# A nanobody against a Rhodobacterales acetolactate synthase

The target was a protein listed as acetolactate synthase from Rhodobacterales, possibly a single domain of it. The site was a face of beta strands, bordered by loops, a helix and the C-terminal tail.

Target sequence: MAPAPALYATTAVDAIRTPSGLTVTFHDVVTDAPGLGLAYRFRFVAPDLDPAADYVTTEADLVWLCHAFALPRLAEIGPAPDRIMISLADRPVPFGETAPEAVQFFEAYALQGTECVWQGF

The binder was a nanobody (VHH) of 126 residues, numbered sequentially along the chain rather than by an antibody scheme.

Starting sequence: QVQLVESGGGLVQAGGSLRLSCAASGRTSSLRGMGWFRQAQGKEREFVATIFRAGGDTYYTNSVKGRFTISRDDATNTVYLQMNSLKPEDTAIYYCAAQSGRGSGKIFSDKSYDYWGQGTQVTVSS

Folding the sequences together gives this model.
């Protein structure tokens, strides 16, 4: 029997207010291992996300969501991931689809001790 | 302040393969992603594939999934597009494009890409 999908189905969808004042809701967690190791992808929806949003402000919200939302929930998902992806979109987007009209920002982090450390090339 | 140089285009028969290369130079550390668009004669430029700085994630337009693979070589700042099982419908000018960290959040729209190469022709004949 597969583990219960409690991370997706049993959590009430409460609004989260980020440090920049953006209202977001948690959408889901997607797990995959696309050749760069195990990834846990925490996906959030913010209908008011501006396509021209300031990068510094948006990245600060993403890393905050990694620390405030993703880190405390990692043990419920499975083994320690190689990557934590935090994504923010103005609408729900099916995983794997591009959705060119959607506003989307995301970043990758490595778990280093108790911190999300930016992981990019 | 970023230059993109494509290579690897050409003429190939249907079912064949080509590998496109895009060498990036300049202030490449500011890029959010690099990828490929294509424009067939008489059509609008369309997204093909991108590889993002964030985790090396890759995305593809549906018509090329399973046939095309985008990859990056960190040592040479070069992005590749391996195109297999080519079809006449793949005939187009292929453009390398790069997205700055300050671009539009519509990250699959060509409007979010700040830097463009000159293009390389791919022609697939039967």
């Amino acid at each position: 029997m597969a583990p219960a999908p409690a991370l997706y189905a049993t959590t009430a969808v409460d609004a989260i207010r980020t440090p920049s004042g953006l209202t977001v809701t948690f959408h889901d967690v997607v797990t995959d291992a696309p050749g760069l190791g195990l990834a846990y992808r925490f996906r959030f929806v913010a209908p008011d996300l501006d396509p021209a949003a300031d990068y510094v402000t948006t990245e600060a919200d993403l890393v905050w969501l990694c620390h405030a939302f993703a880190l405390p929930r990692l043990a419920e998902i499975g083994p320690a991931p190689d990557r934590i992806m935090i994504s923010l979109a103005d609408r729900p987007v099916p995983f794997g689809e591009t959705a060119p009209e959607a506003v989307q920002f995301f970043e990758a982090y490595a778990l280093q001790g108790t911190e999300c450390v930016w992981q990019g090339f | 302040q970023v230059q993109l140089v494509e290579s690897g285009g050409g003429l190939v028969q249907a079912g064949g393969s080509l590998r496109l290369s895009c060498a990036a130079s300049g202030r490449t550390s500011s890029l959010r992603g690099m990828g490929w668009f294509r424009q067939a004669q008489g059509k609008e430029r369309e997204f093909v594939a991108t590889i993002f700085r964030a985790g090396g994630d890759t995305y593809y337009t549906n018509s090329v999934k399973g046939r095309f693979t985008i990859s990056r070589d960190d040592a040479t700042n070069t992005v590749y597009l391996q195109m297999n099982s080519l079809k006449p419908e793949d005939t187009a000018i292929y453009y390398c494009a790069a997205q700055s960290g300050r671009g539009s959040g519509k990250i699959f729209s060509d409007k979010s890409y700040d830097y463009w190469g000159q293009g390389t022709q791919v022609t697939v004949s039967s």

All structures and binding outcomes here came from computation, not from measurement. Each round mutated the best design so far, called the reference, and was compared with it.

## CDR3 and the target loop around Thr98

Round 1 made F108N in CDR3, where the binder's Phe108 lay against target Thr98 and Pro100. With this mutation, the binder ended up binding far worse in the prediction. No reliable pose emerged. A small polar amide probably could not replace a broad ring resting on proline and threonine.

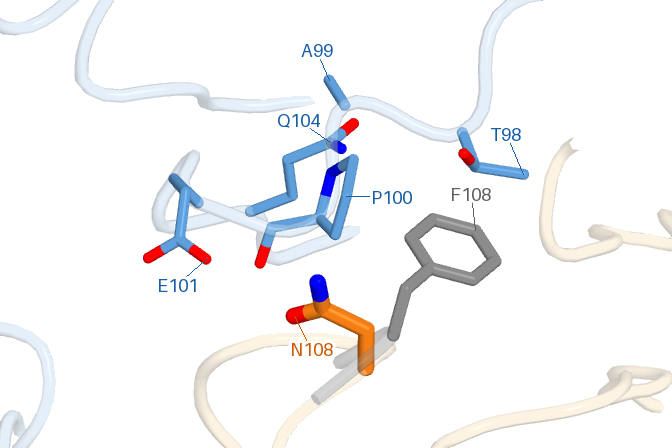
F108N near target Thr98 and Pro100, with the old side chain gray, the new one orange and target residues blue. In every panel, a dashed line is a polar contact in that particular model; the description keeps to bonds found in a majority of the models.

Round 2 tried F108E at the same contact with Thr98 and Pro100. Relative to the reference, it made the nanobody a far poorer predicted binder, again without a dependable pose. A carboxylate is costly to strip of water, and this patch presumably offered nothing in return.

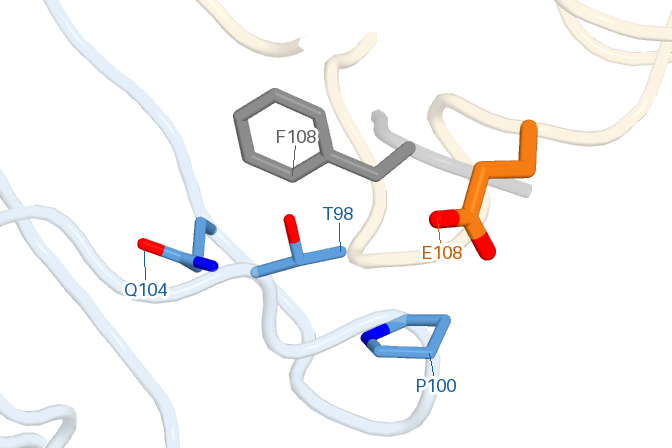
F108E near target Thr98, Pro100 and Gln104.

## The target's Phe106 and C-terminal tail

Round 3 combined F52V + R53L in CDR2. Binder Phe52 had rested on target Phe106, while Arg53 lay against Trp118 and Phe121 and hydrogen-bonded to the Phe121 backbone. Introduced together, the mutations gave a severely compromised predicted affinity. The complex could not be modelled with confidence. Losing the ring-to-ring contact was a plausible cause, but neither mutation was tested alone.

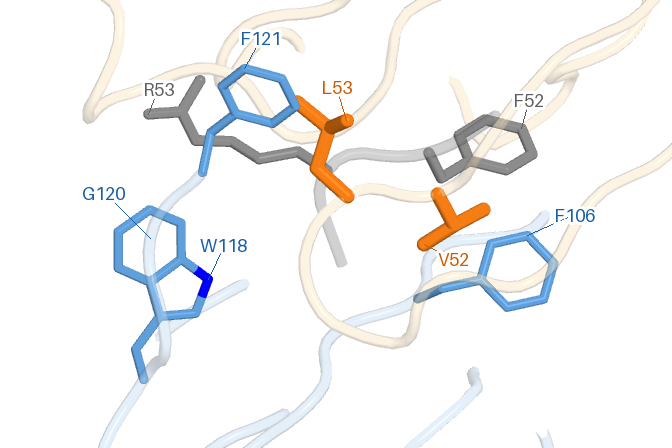
F52V + R53L near target Phe106, Trp118 and Phe121.

Round 4 made S104Y + I107E in CDR3. Binder Ser104 only grazed target Pro51, whereas Ile107 sat on Gln104 and Phe106. Benchmarked against the reference, the variant ranked far lower for predicted binding and had no trustworthy pose. Placing a charge against Phe106 may have been responsible, although the bulky tyrosine could also have interfered.

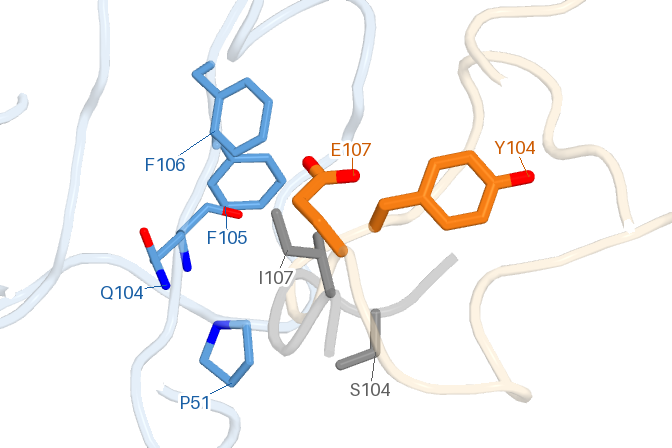
S104Y + I107E near target Pro51, Gln104 and Phe106.

Round 5 made R53A, removing the arginine that touched target Trp118 and Phe121. Once this was done, the binder was predicted to grip the target more tightly, and the variant became the reference. Ala53 nestled against Gly120 and Phe121, and the pose shifted. Binder Leu31 now reached Phe121, while Arg32 met target Tyr55 and formed a salt bridge with Glu59. In exchange, binder Phe47 left Thr98, Asp57 lost its salt bridge to Arg83, and Gly105 lost its backbone bond to Pro51. The long arginine had perhaps held the binder away from a better overall fit, despite making contacts of its own.

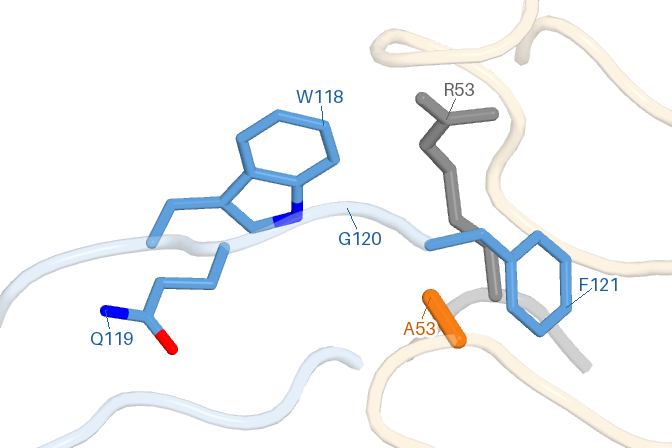
R53A near target Trp118, Gly120 and Phe121.

## CDR2 and the strand face around Met85

Round 6 brought in L31M + G55L. Binder Leu31, in CDR1, touched target Phe121, and Gly55, in CDR2, only brushed Leu36. Relative to the reference, the computed affinity was raised, and both mutations were carried forward. Met31 kept the Phe121 contact. Leu55 settled among target Pro34, Ala39, Arg41, Arg83, Met85 and Ala108, although binder Arg32 lost Glu59 and Trp118, and Tyr59 lost Phe106.

Arginine side chains have nonpolar stems, so with methionine and alanine they can line a hollow suited to leucine. Filling that hollow seemed the likelier source of the gain, though Met31 may have contributed.

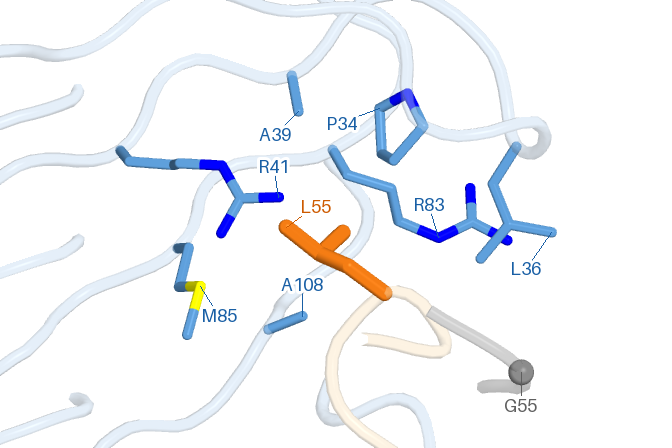
G55L among target Ala39, Arg41, Arg83, Met85 and Ala108, with the old binder laid onto the new pose.

Round 7 tested L55V + Y59I. Binder Leu55 occupied the hollow, and Tyr59 lay along target Gly96, Glu97 and Thr98. With this pair, the binder ended up with far worse predicted binding, and its placement was uncertain. Valine may have been too short for the hollow, or isoleucine a poor substitute for a flat ring against the loop.

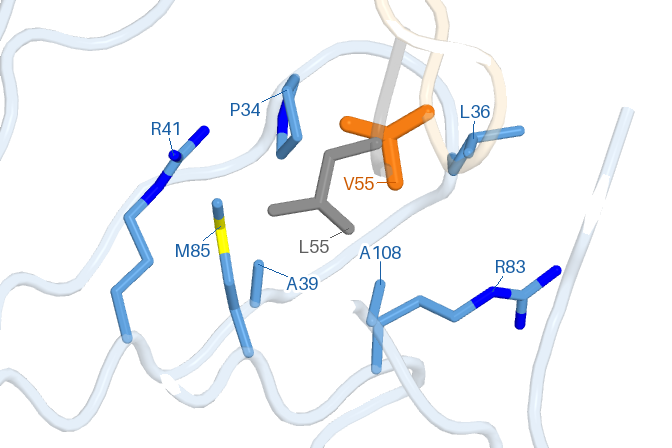
L55V near target Arg41, Arg83 and Met85, with the variant laid onto the earlier design's pose.

Round 8 changed only the leucine in that hollow, with L55F. This made the nanobody a far poorer binder than the reference, according to the model. Phe55 kept most of leucine's partners, trading target Arg41 for Ile84. Binder Phe47 gained Thr98 and Ala54 gained Ala108, but Tyr59 lost Glu97, Lys106 no longer lay against Glu101, and Gly101 lost a backbone hydrogen bond to target Tyr55. The contacts alone did not explain so large a drop; the rigid ring may have fitted only by disturbing the rest of the interface.

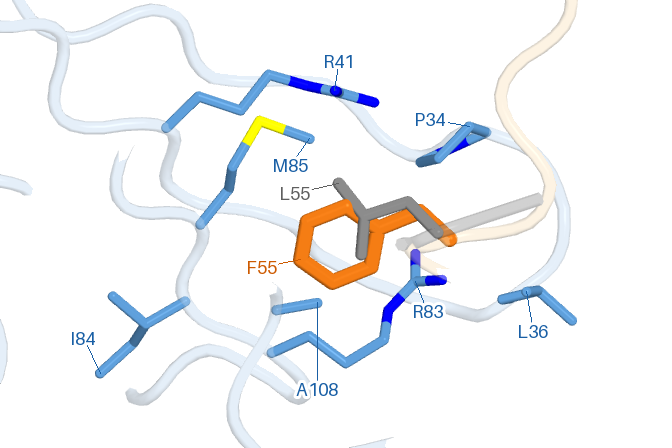
L55F near target Pro34, Arg83, Ile84, Met85 and Ala108.

Round 9 paired L55I + G103D, replacing the same leucine and a CDR3 glycine that lightly touched target Ala53 and Asp54. Introduced into the binder, they left the predicted affinity badly compromised, with no convincing pose. Isoleucine branches closer to the backbone than leucine and may have fitted poorly. Equally, the new aspartate could have repelled Asp54 or strained a loop that needed glycine's flexibility.

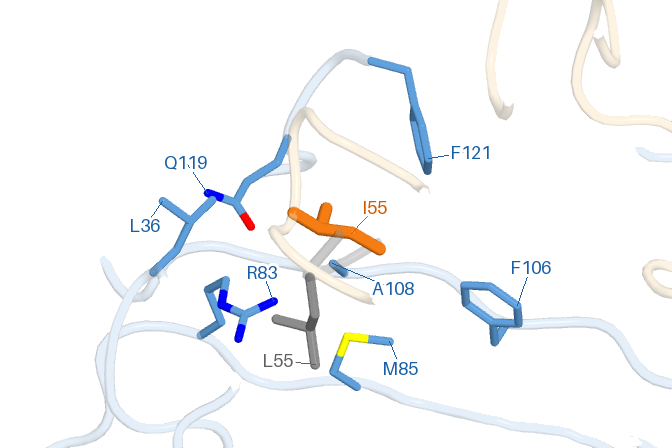
L55I near target Arg83, Met85 and Ala108.

Round 10 made L55Y + F108H, altering both the residue in the hollow and the ring on target Thr98. Against the reference, this variant ranked far lower for computed binding, and no pose could be trusted. Either mutation might have sufficed, since a ring at binder position 55 and polar residues at 108 had each fared badly alone.

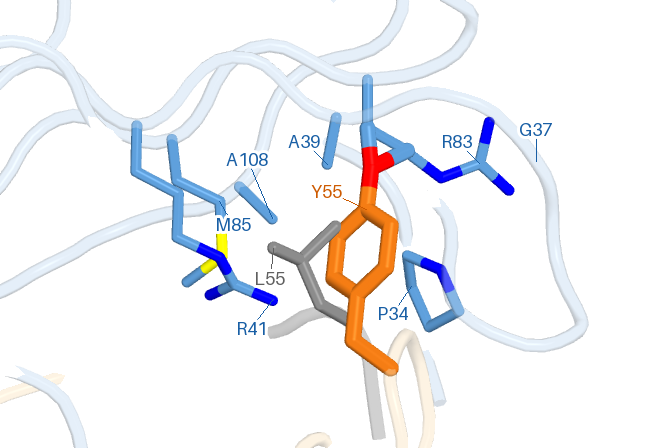
L55Y near target Ala39, Arg41, Arg83 and Met85.

## The rim from Glu101 to Phe121

Round 11 introduced R32K + G56Y. Binder Arg32 lay against target Tyr55 and formed a salt bridge with Glu107, while Gly56 made no consistent contact. Once these mutations were made, the binder was expected to hold the target more tightly, and this design became the reference. Lys32 preserved both of arginine's interactions, Tyr56 reached target Leu36 and Phe121, and binder Tyr59 regained Phe106. Covering more nonpolar surface from position 56 was a reasonable explanation, but the two mutations were not separated.

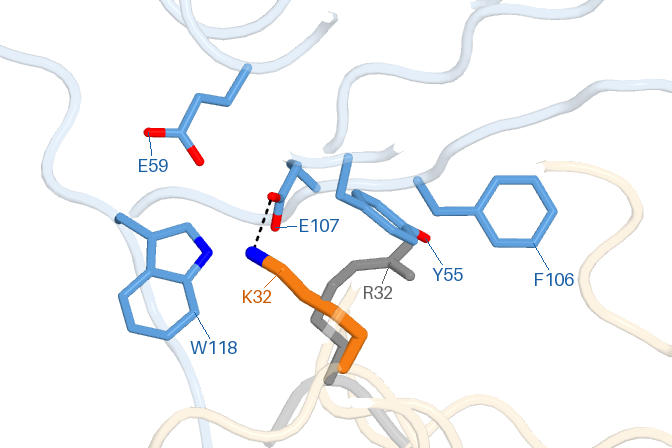
R32K near target Tyr55, Glu59 and Glu107.

Round 12 made K32L + K106W. Binder Lys32 touched target Tyr55 and paired with Glu107, while Lys106, in CDR3, lay along Glu101 and paired with it. Relative to the reference, the predicted affinity was sharply lowered, and no reliable complex was found. Neither replacement could form a salt bridge, which probably mattered beside these glutamates, although tryptophan's bulk was another possible cause.

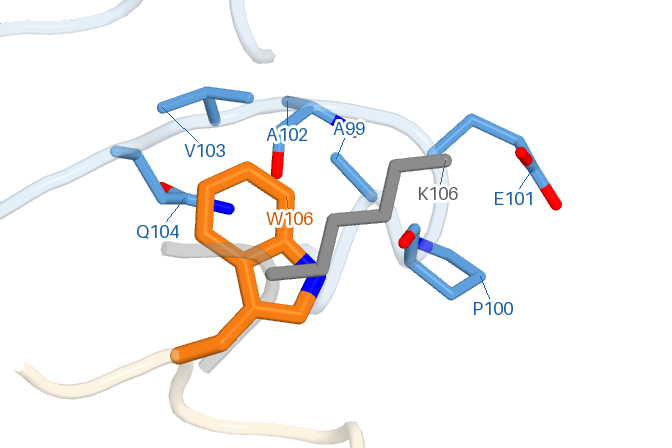
K106W near target Pro100, Glu101 and Val103, with the variant laid onto the earlier design's pose.

Round 13 tried Y56R, replacing the tyrosine on target Leu36 and Phe121. In the model, the binder ended up binding about as well as before, so Tyr56 stayed. Arg56 gave up Leu36 but still lay against Phe121 and added a hydrogen bond to the Gly120 backbone. This suggested that reaching the tail mattered more than having an aromatic ring.

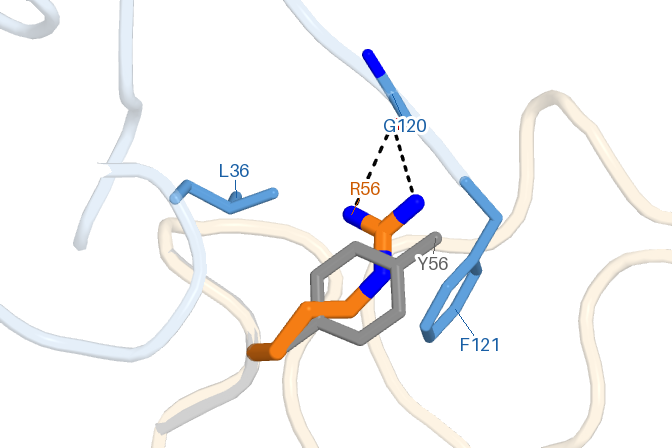
Y56R near target Leu36, Gly120 and Phe121.

## CDR3 and CDR2 along the target's helix and strands

Round 14 made R102S in CDR3, where the arginine only skimmed target Asp54 and Val56. The mutation produced an equivalent predicted binder and was not kept. Ser102 had no lasting target contact. Binder Gly105 regained its backbone bond to Pro51, while Gly101 lost its bond to target Tyr55 and Tyr59 lost Phe106. The arginine apparently contributed little, even with an aspartate nearby.

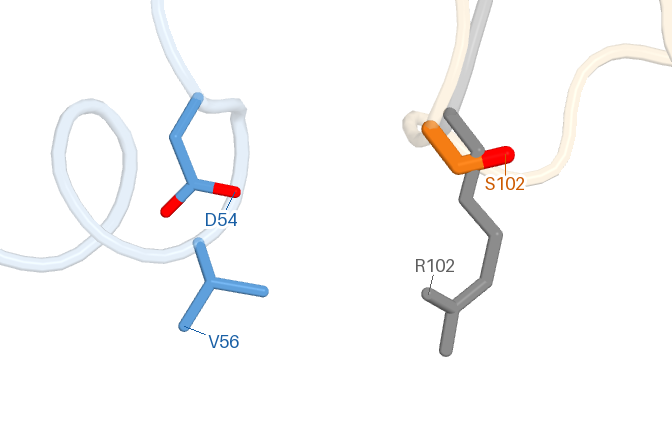
R102S near target Asp54 and Val56.

Round 15 combined I51V + I107L. Binder Ile51 was in marginal contact with target Phe121, and Ile107 rested on Gln104 and Phe106. With both introduced, the computed affinity was conserved, and the reference stood. Val51 and Leu107 kept the same contacts. Position 107 seemed to accept either aliphatic shape, in contrast to the glutamate-bearing variant of round 4.

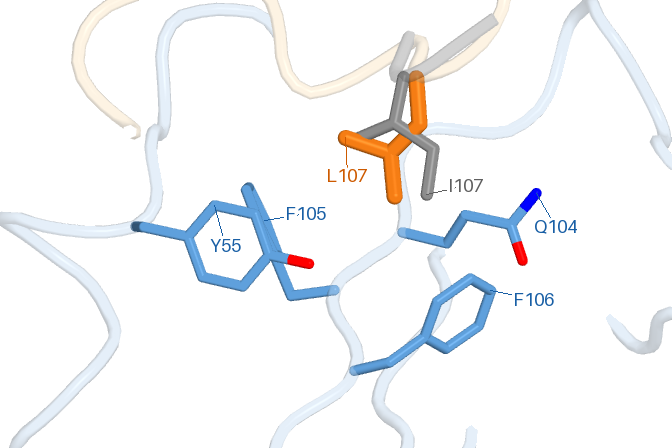
I107L near target Gln104 and Phe106.

Round 16 made A54S + K106G. Binder Ala54 sat against target Phe106 and Glu107, and Lys106 formed the salt bridge with Glu101. Benchmarked against the reference, the variant ranked far lower for predicted binding. Ser54 touched Glu107 and Ala108 but not Phe106, and Gly106 merely brushed target Val103, Gln104 and Phe105. Backbone hydrogen bonds appeared to target Tyr55, Thr98 and Gln104, yet binder Leu55 lost Arg41, and Tyr59 lost Gly96 and Glu97. The missing salt bridge was a likely contributor, as in round 12, but serine's share remained unknown.

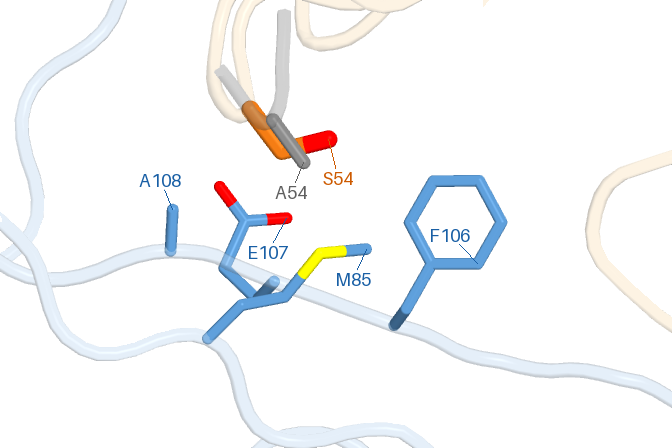
A54S near target Phe106, Glu107 and Ala108.

## The whole interface

The best design was the one from round 11, carrying L31M + R32K + R53A + G55L + G56Y. It was predicted to bind far better than the starting nanobody, and its interface was modelled with confidence.

Final sequence: QVQLVESGGGLVQAGGSLRLSCAASGRTSSMKGMGWFRQAQGKEREFVATIFAALYDTYYTNSVKGRFTISRDDATNTVYLQMNSLKPEDTAIYYCAAQSGRGSGKIFSDKSYDYWGQGTQVTVSS

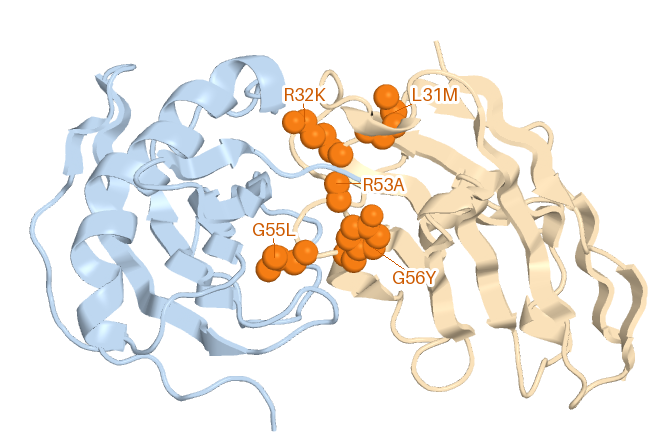
The final complex, with the target pale blue, the binder pale orange and side chains that differ from the start as orange spheres.

The predictions favored a closely fitted nonpolar center. Leucine at binder position 55 suited the hollow beside target Met85, and Phe52, Ala54, Tyr59 and an isoleucine or leucine at 107 surrounded target Phe106. Binder Phe108 covered Thr98. At the tail, the model preferred a small residue at binder position 53, with Met31 and a long side chain at 56, tyrosine or arginine, against target Phe121.

Around that center, the favored designs kept complementary charges: a basic residue at binder position 32 for target Glu107, Lys106 for Glu101, and Asp57 for Arg41. Binder Gly101 and Gly105 added backbone hydrogen bonds, while positions 51 and 102 tolerated the smaller residues tried.

The clearest things to avoid, in these predictions, were polar replacements for binder Phe108 and phenylalanine at 55. Other substitutes for Leu55, shrinking Phe52 or Tyr59, a charge at 107 and removal of the lysines at 32 and 106 also looked unfavorable, though that evidence came only from paired mutations.